Researcher: The binder covers a strand and a neighbouring helix, with nearby loops, on a thioredoxin domain-containing protein from the virilis group.

The target sequence is MPTVRTVSGFNKRLEAAKNKVVVLDFYARNSKPCQDIDQLVQTLEYKYASKAIIIKVNVDKFDELVDEYRVRSMPTFVFLKCNHNVAKIIGADEHKLTRMMAEMCETE

The starting minibinder is SEEQLLEALRKVLRNPELGDRDAADSLRRNVDKMEDPEKKREAERLIERLERRVEAKERAEAANQ

Folding the sequences together gives this model.
Amino acid sequence: MPTVRTVSGFNKRLEAAKNKVVVLDFYARNSKPCQDIDQLVQTLEYKYASKAIIIKVNVDKFDELVDEYRVRSMPTFVFLKCNHNVAKIIGADEHKLTRMMAEMCETE
Amino acid sequence: SEEQLLEALRKVLRNPELGDRDAADSLRRNVDKMEDPEKKREAERLIERLERRVEAKERAEAANQ
């Protein structure tokens, strides 16, 4: 699961995503909630690999996107459709994350 | 592209679980940058609807109805 380290790398990943849903996973390494939801994130990445990509953003190492997307706590998941911000999930809410992935990947 | 922005706006309007305040603000900035006047008029109509929906949700939450 790729982690972006620069704005240029982030923009290249967005361009490569084309029509796929992009999920930005803002995380911190020593966060228990981030650790607790990590298995589900991996499962969802595998399940929706043809429809979505998940870009991990380590906020301890790369904080330029935090202000851009108004992220205030970890984890936060931001959903992009055609590179436009369309939704946000704050916290390690497994039910909401699972439902939103289905909504973004299984409906037009 | 500007057609992709229109597609994103339409998806957000069709689904009330999408389009929180931060998404609406981001989409508004993108609509303001649009150059094609016909597409911009359509996008402005759509973003105004979304902003009204967000405002209504915020008002309802504040009123605790």

How do they meet?

Modeller: The binder's first two helices and their connecting loop lie across the target's His84 to Lys88 strand, reaching Met100, Glu103 and Met104 on its helix and Arg70 on a loop. Every structure and outcome here is computed, and none is measured. Each mutant is compared with the baseline, the best design so far.

Researcher: The binder's Arg14 hydrogen-bonds to the backbone of target Glu108, and its Glu17 forms a salt bridge with target Arg99. What happens with p.Arg14Tyr and p.Glu17Arg together?

Modeller: The mutant ranks far worse. Tyr14 finds no steady contact, while Arg17 pairs with target Glu103 but puts positive charge beside Arg99. Binder Lys11 also loses its contacts. Repulsion may contribute, though either replacement could be responsible.

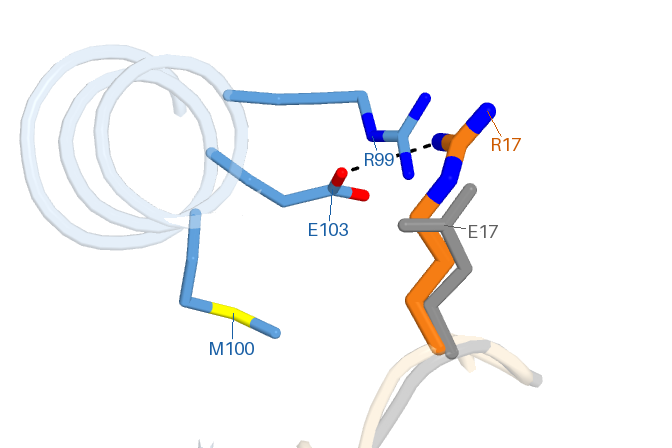
Close-up of p.Glu17Arg, with the old side chain gray, the new one orange, and target Arg99, Met100 and Glu103 blue. Dashes in these pictures mark polar contacts in a single prediction; only those that persist from model to model count as bonds in the text.

Researcher: Binder Lys11 rests on target Met104 and hydrogen-bonds to Thr107, while binder Ala23 lies against Asn85 and Val86. How about p.Lys11Arg with p.Ala23Pro?

Modeller: Together they are predicted to weaken binding greatly. Arg11 bonds to the target backbone at Glu103 and Thr107, but leaves Met104 and approaches the like-charged Lys81. Pro23 touches more of the strand, yet proline may strain the second helix.

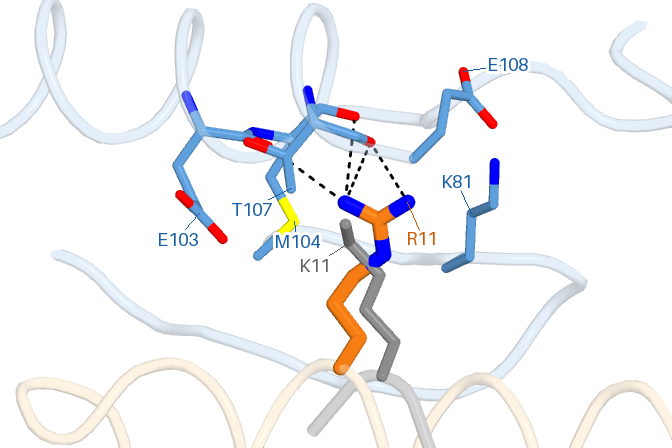
The p.Lys11Arg replacement with target Lys81, Glu103, Met104, Thr107 and Glu108.

Researcher: And p.Lys11Phe alone, at that same site by target Met104 and Thr107?

Modeller: It scores above the start and becomes the baseline. Phe11 gives up the hydrogen bonds and packs against Met104 and Lys81. Methionine and the hydrocarbon stem of lysine suit an aromatic ring, so nonpolar contact probably outweighs the lost bonds.

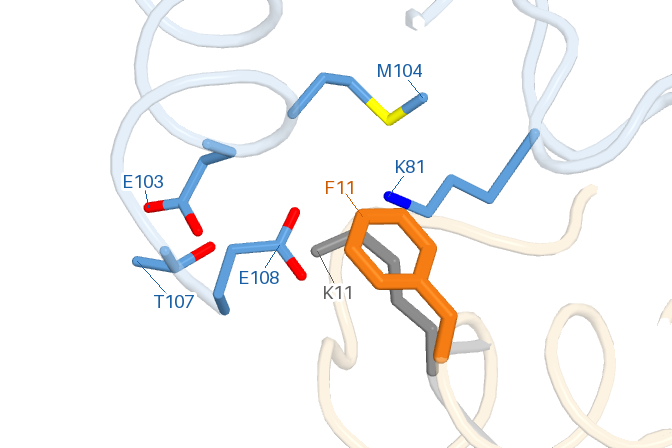
The p.Lys11Phe replacement with target Lys81, Glu103, Met104, Thr107 and Glu108.

Researcher: Asp20, in the binder's loop, only grazes target Val86, Ala87 and Lys88. What does p.Asp20Asn do?

Modeller: It is predicted to diminish binding. Asn20 remains peripheral, and binder Asp22 stops packing against Lys88. Negative charge near that lysine may help even without close contact.

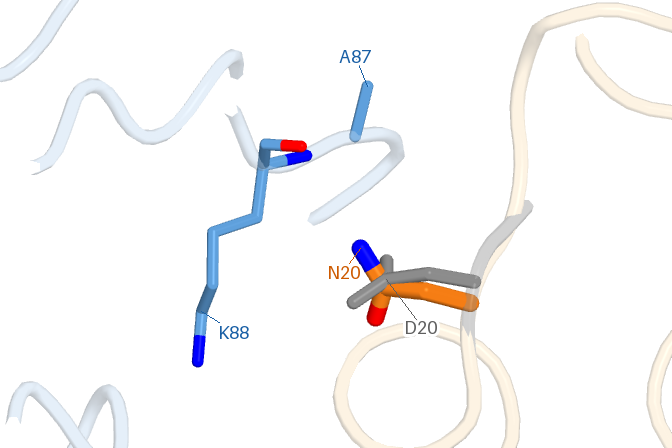
The p.Asp20Asn replacement beside target Ala87 and Lys88.

Researcher: Gln4, in the binder's first helix, touches target Cys82. How does p.Gln4Phe fare?

Modeller: It ranks about the same, so the baseline stays. The ring also touches Cys82, and binder Asp20 gains a backbone bond to Lys88. Extra nonpolar bulk apparently offers little at this edge.

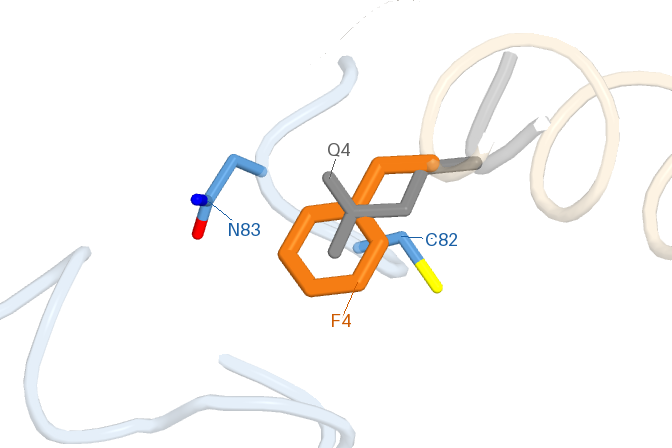
The p.Gln4Phe replacement near target Cys82 and Asn83.

Researcher: In the baseline, the binder's loop residue Asn15 hardly reaches target Glu103. What about p.Asn15Arg?

Modeller: This replacement is predicted to boost binding and is carried forward. Arg15 lies against Glu103 and hydrogen-bonds to Thr107 and the backbone of Glu108. Its length probably lets it reach partners that asparagine misses, and its charge suits this acidic region.

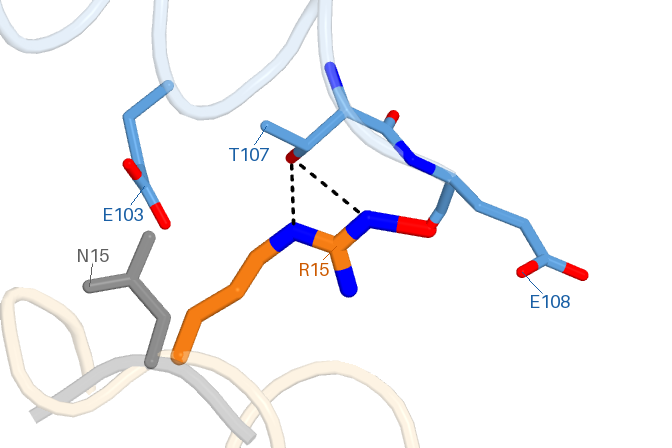
The p.Asn15Arg replacement with target Glu103, Thr107 and Glu108.

Researcher: In the binder's second helix, Asp25 forms a salt bridge with target Arg70, and Asn30 touches His84. What comes of p.Asp25Glu with p.Asn30Thr?

Modeller: The pair scores below the baseline. Thr30 still touches His84, but Glu25 has no lasting contact. Keeping the charge does not keep the salt bridge, which may explain the drop, although Thr30 could contribute.

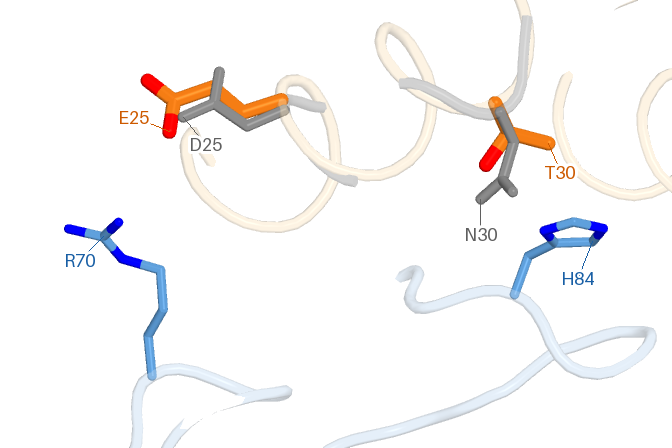
The p.Asn30Thr and p.Asp25Glu replacements with target Arg70 and His84.

Researcher: Back to binder Ala23, against target Asn85 and Val86. What does p.Ala23Ser change?

Modeller: Predicted binding is essentially unchanged, and the baseline stands. Ser23 keeps the same neighbours, while binder Arg15 adds a backbone bond to Glu103. Either small side chain seems to fit.

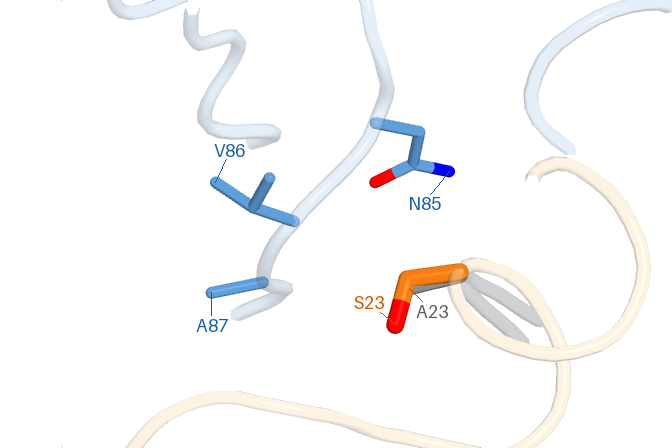
The p.Ala23Ser replacement beside target Asn85, Val86 and Ala87.

Researcher: Binder Ala8 sits against target His84. How does p.Ala8Ser compare?

Modeller: It ranks worse. Ser8 keeps that contact and bonds to the backbone of target Lys81, and binder Arg15 gains a salt bridge with Glu103. These gains don't explain the result; perhaps burying a hydroxyl is costly, or serine supports the helix less well.

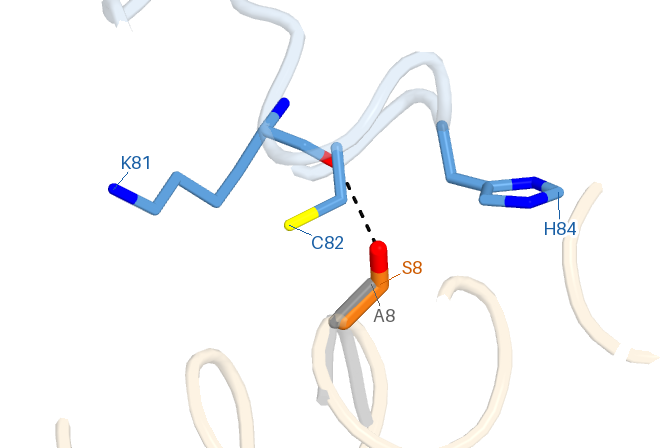
The p.Ala8Ser replacement with target Lys81, Cys82 and His84.

Researcher: Leu27, in the binder's second helix, also leans on target His84. What follows from p.Leu27Gln?

Modeller: Predicted binding weakens sharply. Gln27 trades that packing for a bond to the backbone of target Asn85. Binder Asn30 gains a bond to His84, but polar contacts seem a poor substitute for leucine's nonpolar cover.

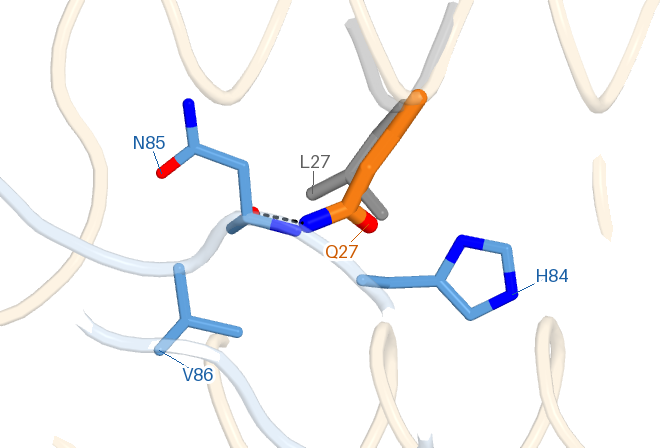
The p.Leu27Gln replacement with target His84, Asn85 and Val86.

Researcher: Binder Arg15 engages target Glu103, Thr107 and Glu108, whereas binder Ser26 merely brushes Asn85. What about p.Arg15Tyr with p.Ser26Asp?

Modeller: The mutant scores roughly level with the baseline and is not kept. Tyr15 retains Glu103 and Thr107 but loses the backbone bonds. Asp26 bonds to Asn85 and pairs with Arg70, which binder Asp25 releases. Gains and losses may cancel.

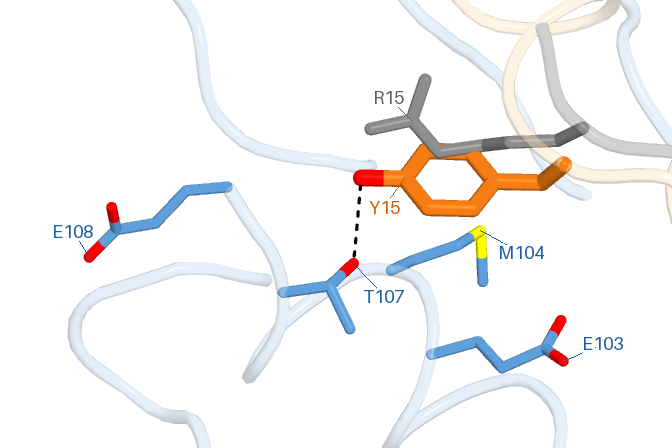
The p.Arg15Tyr replacement with target Glu103, Met104, Thr107 and Glu108.

Researcher: Binder Leu5 is another neighbour of target His84. How does p.Leu5Phe do?

Modeller: It scores below the baseline. Phe5 still meets His84, but binder Glu7 leaves Cys82 and binder Arg15 loses its backbone bond to Thr107. The larger ring may nudge the first helix out of place.

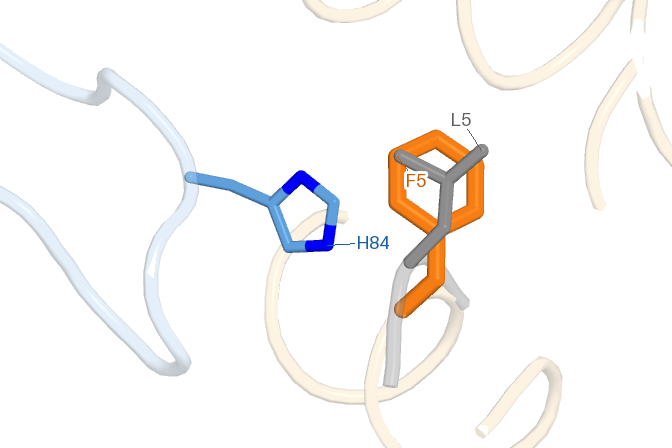
The p.Leu5Phe replacement beside target His84.

Researcher: Binder Glu17 now only skims target Met100, and binder Ala23 still meets Asn85 and Val86. What happens with p.Glu17Leu plus p.Ala23Ser?

Modeller: They are predicted to strengthen binding, and both enter the baseline. Leu17 nestles against target Arg99, Met100 and Glu103, while Ser23 keeps alanine's contacts. Binder Leu18 also reaches Val86, and Asp20 bonds to the backbone of Lys88. Since serine alone makes no clear difference, leucine's packing on the target helix probably supplies the gain.

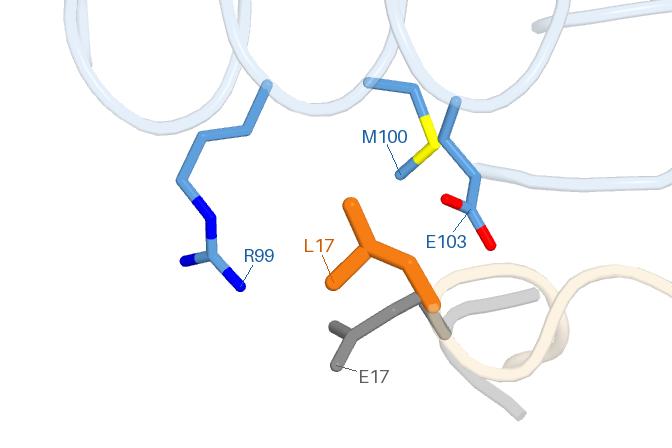
The p.Glu17Leu replacement with target Arg99, Met100 and Glu103.

Researcher: With binder Ala8 on target His84, and binder Arg15 bonded to the backbone of Glu103 and Thr107, how do p.Ala8Gln and p.Arg15Asn fare together?

Modeller: They rank much worse. Gln8 spreads over Lys81, Cys82 and His84, while binder Gln4 and Glu7 lose Cys82. Asn15 scarcely reaches Glu103. Undoing the earlier arginine gain probably hurts, and crowding at position 8 may add to it.

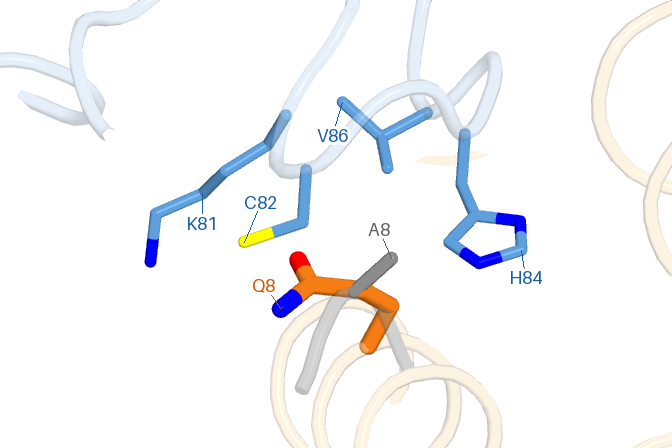
The p.Ala8Gln replacement with target Lys81, Cys82, His84 and Val86.

Researcher: Binder Leu17 covers target Arg99, Met100 and Glu103, and binder Asp20 bonds to the backbone of Lys88. What about p.Leu17His with p.Asp20Tyr?

Modeller: This combination is predicted to diminish binding severely. His17 keeps only Glu103, and Tyr20 rests on Ala87 without the Lys88 bond. Binder Gly19 loses its backbone bond to Val86, suggesting that one or both replacements unseat the loop.

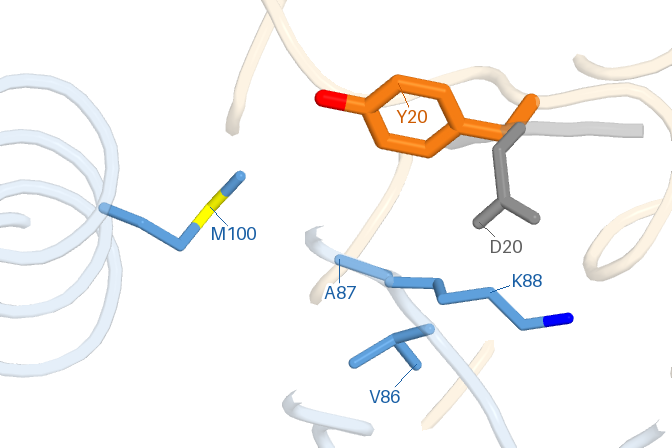
The p.Asp20Tyr replacement with target Val86, Ala87, Lys88 and Met100.

Researcher: Binder Phe11 lies against target Lys81 and Met104. What is the effect of p.Phe11His?

Modeller: The mutant scores far below the baseline. His11 keeps Lys81 but loses Met104, and new polar contacts from binder Arg15 and Asn30 do not compensate. A smaller, more polar ring probably covers the methionine poorly.

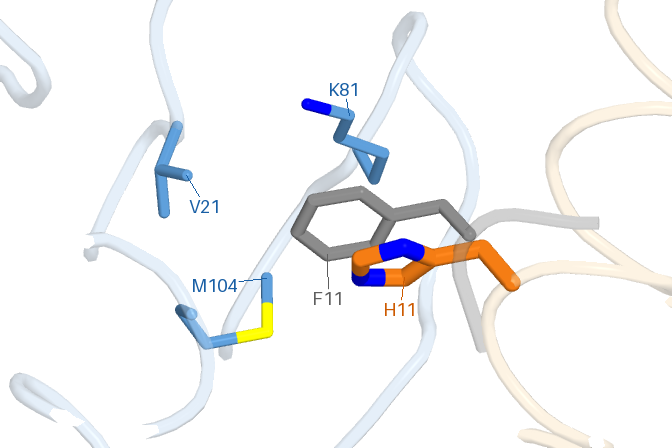
The p.Phe11His replacement with target Val21, Lys81 and Met104.

Researcher: Returning to binder Leu5, against target His84, what does p.Leu5Asn do?

Modeller: It is predicted to weaken binding substantially. Asn5 hydrogen-bonds to His84 instead of packing on it, and the binder's second helix loses some of its hold on Arg70. Taken with the phenylalanine result, this suggests that both leucine's shape and its nonpolar character matter.

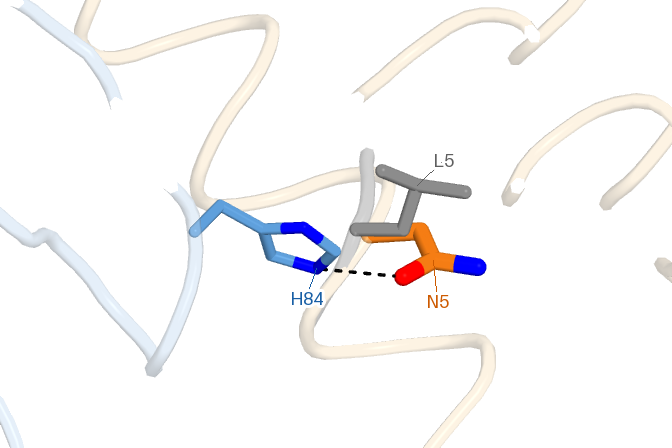
The p.Leu5Asn replacement beside target His84.

Researcher: Binder Arg15 holds target Glu103 and Thr107, and binder Ser23 adjoins Asn85 and Val86. How about p.Arg15Asp with p.Ser23Tyr?

Modeller: The mutant ranks far worse. No reliable bound arrangement emerges, so its contacts cannot be read. Aspartate might be repelled by the acidic region, and tyrosine might be too large beside the strand.

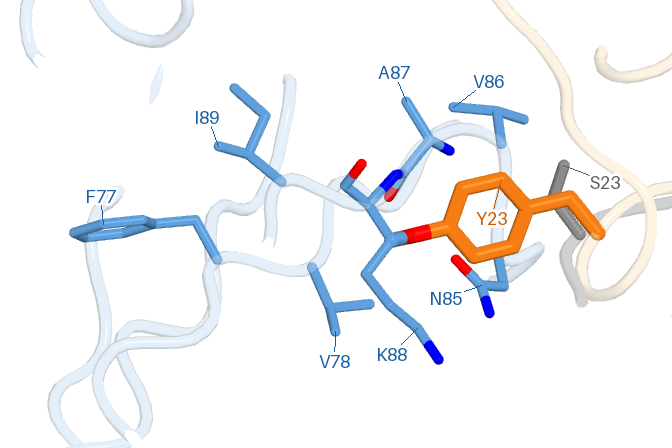
The p.Ser23Tyr replacement with target Phe77, Val78 and Asn85 through Ile89.

Researcher: Which design comes out best overall?

Modeller: The one carrying p.Lys11Phe, p.Asn15Arg, p.Glu17Leu and p.Ala23Ser. It ranks far better than the start, with a confidently predicted interface.

Its sequence is SEEQLLEALRFVLRRPLLGDRDSADSLRRNVDKMEDPEKKREAERLIERLERRVEAKERAEAANQ

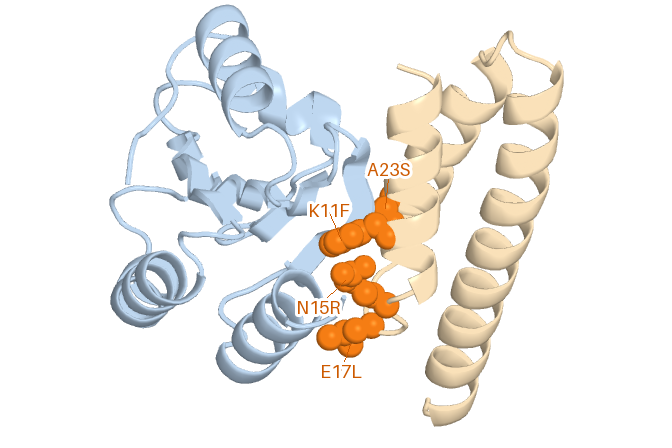
The whole final complex, with the target pale blue, the binder pale orange, and side chains that differ from the start as orange spheres.

Researcher: So what does this target want from a binder?

Modeller: The predictions favor nonpolar cover in two regions. Around target His84, that means leucines at binder positions 5 and 27 and a small alanine at 8. Around target Met100 and Met104, it means Phe11 and Leu17 alongside the unchanged Leu18.

At the rim, they favor a long hydrogen-bonding side chain at binder position 15, with arginine the best supported, and aspartate at 20 near target Lys88. The favored design also keeps binder Asp22 and Asp25 paired with target Arg70, Gly19 bonded to the strand, and a small residue at 23.

Avoid trading nonpolar packing for hydrogen bonds around His84, enlarging Leu5 to phenylalanine, or putting histidine at 11. Positive charge facing target Arg99 or Lys81 and bulk at binder positions 8, 20 or 23 also look unfavorable, though that evidence comes only from paired replacements.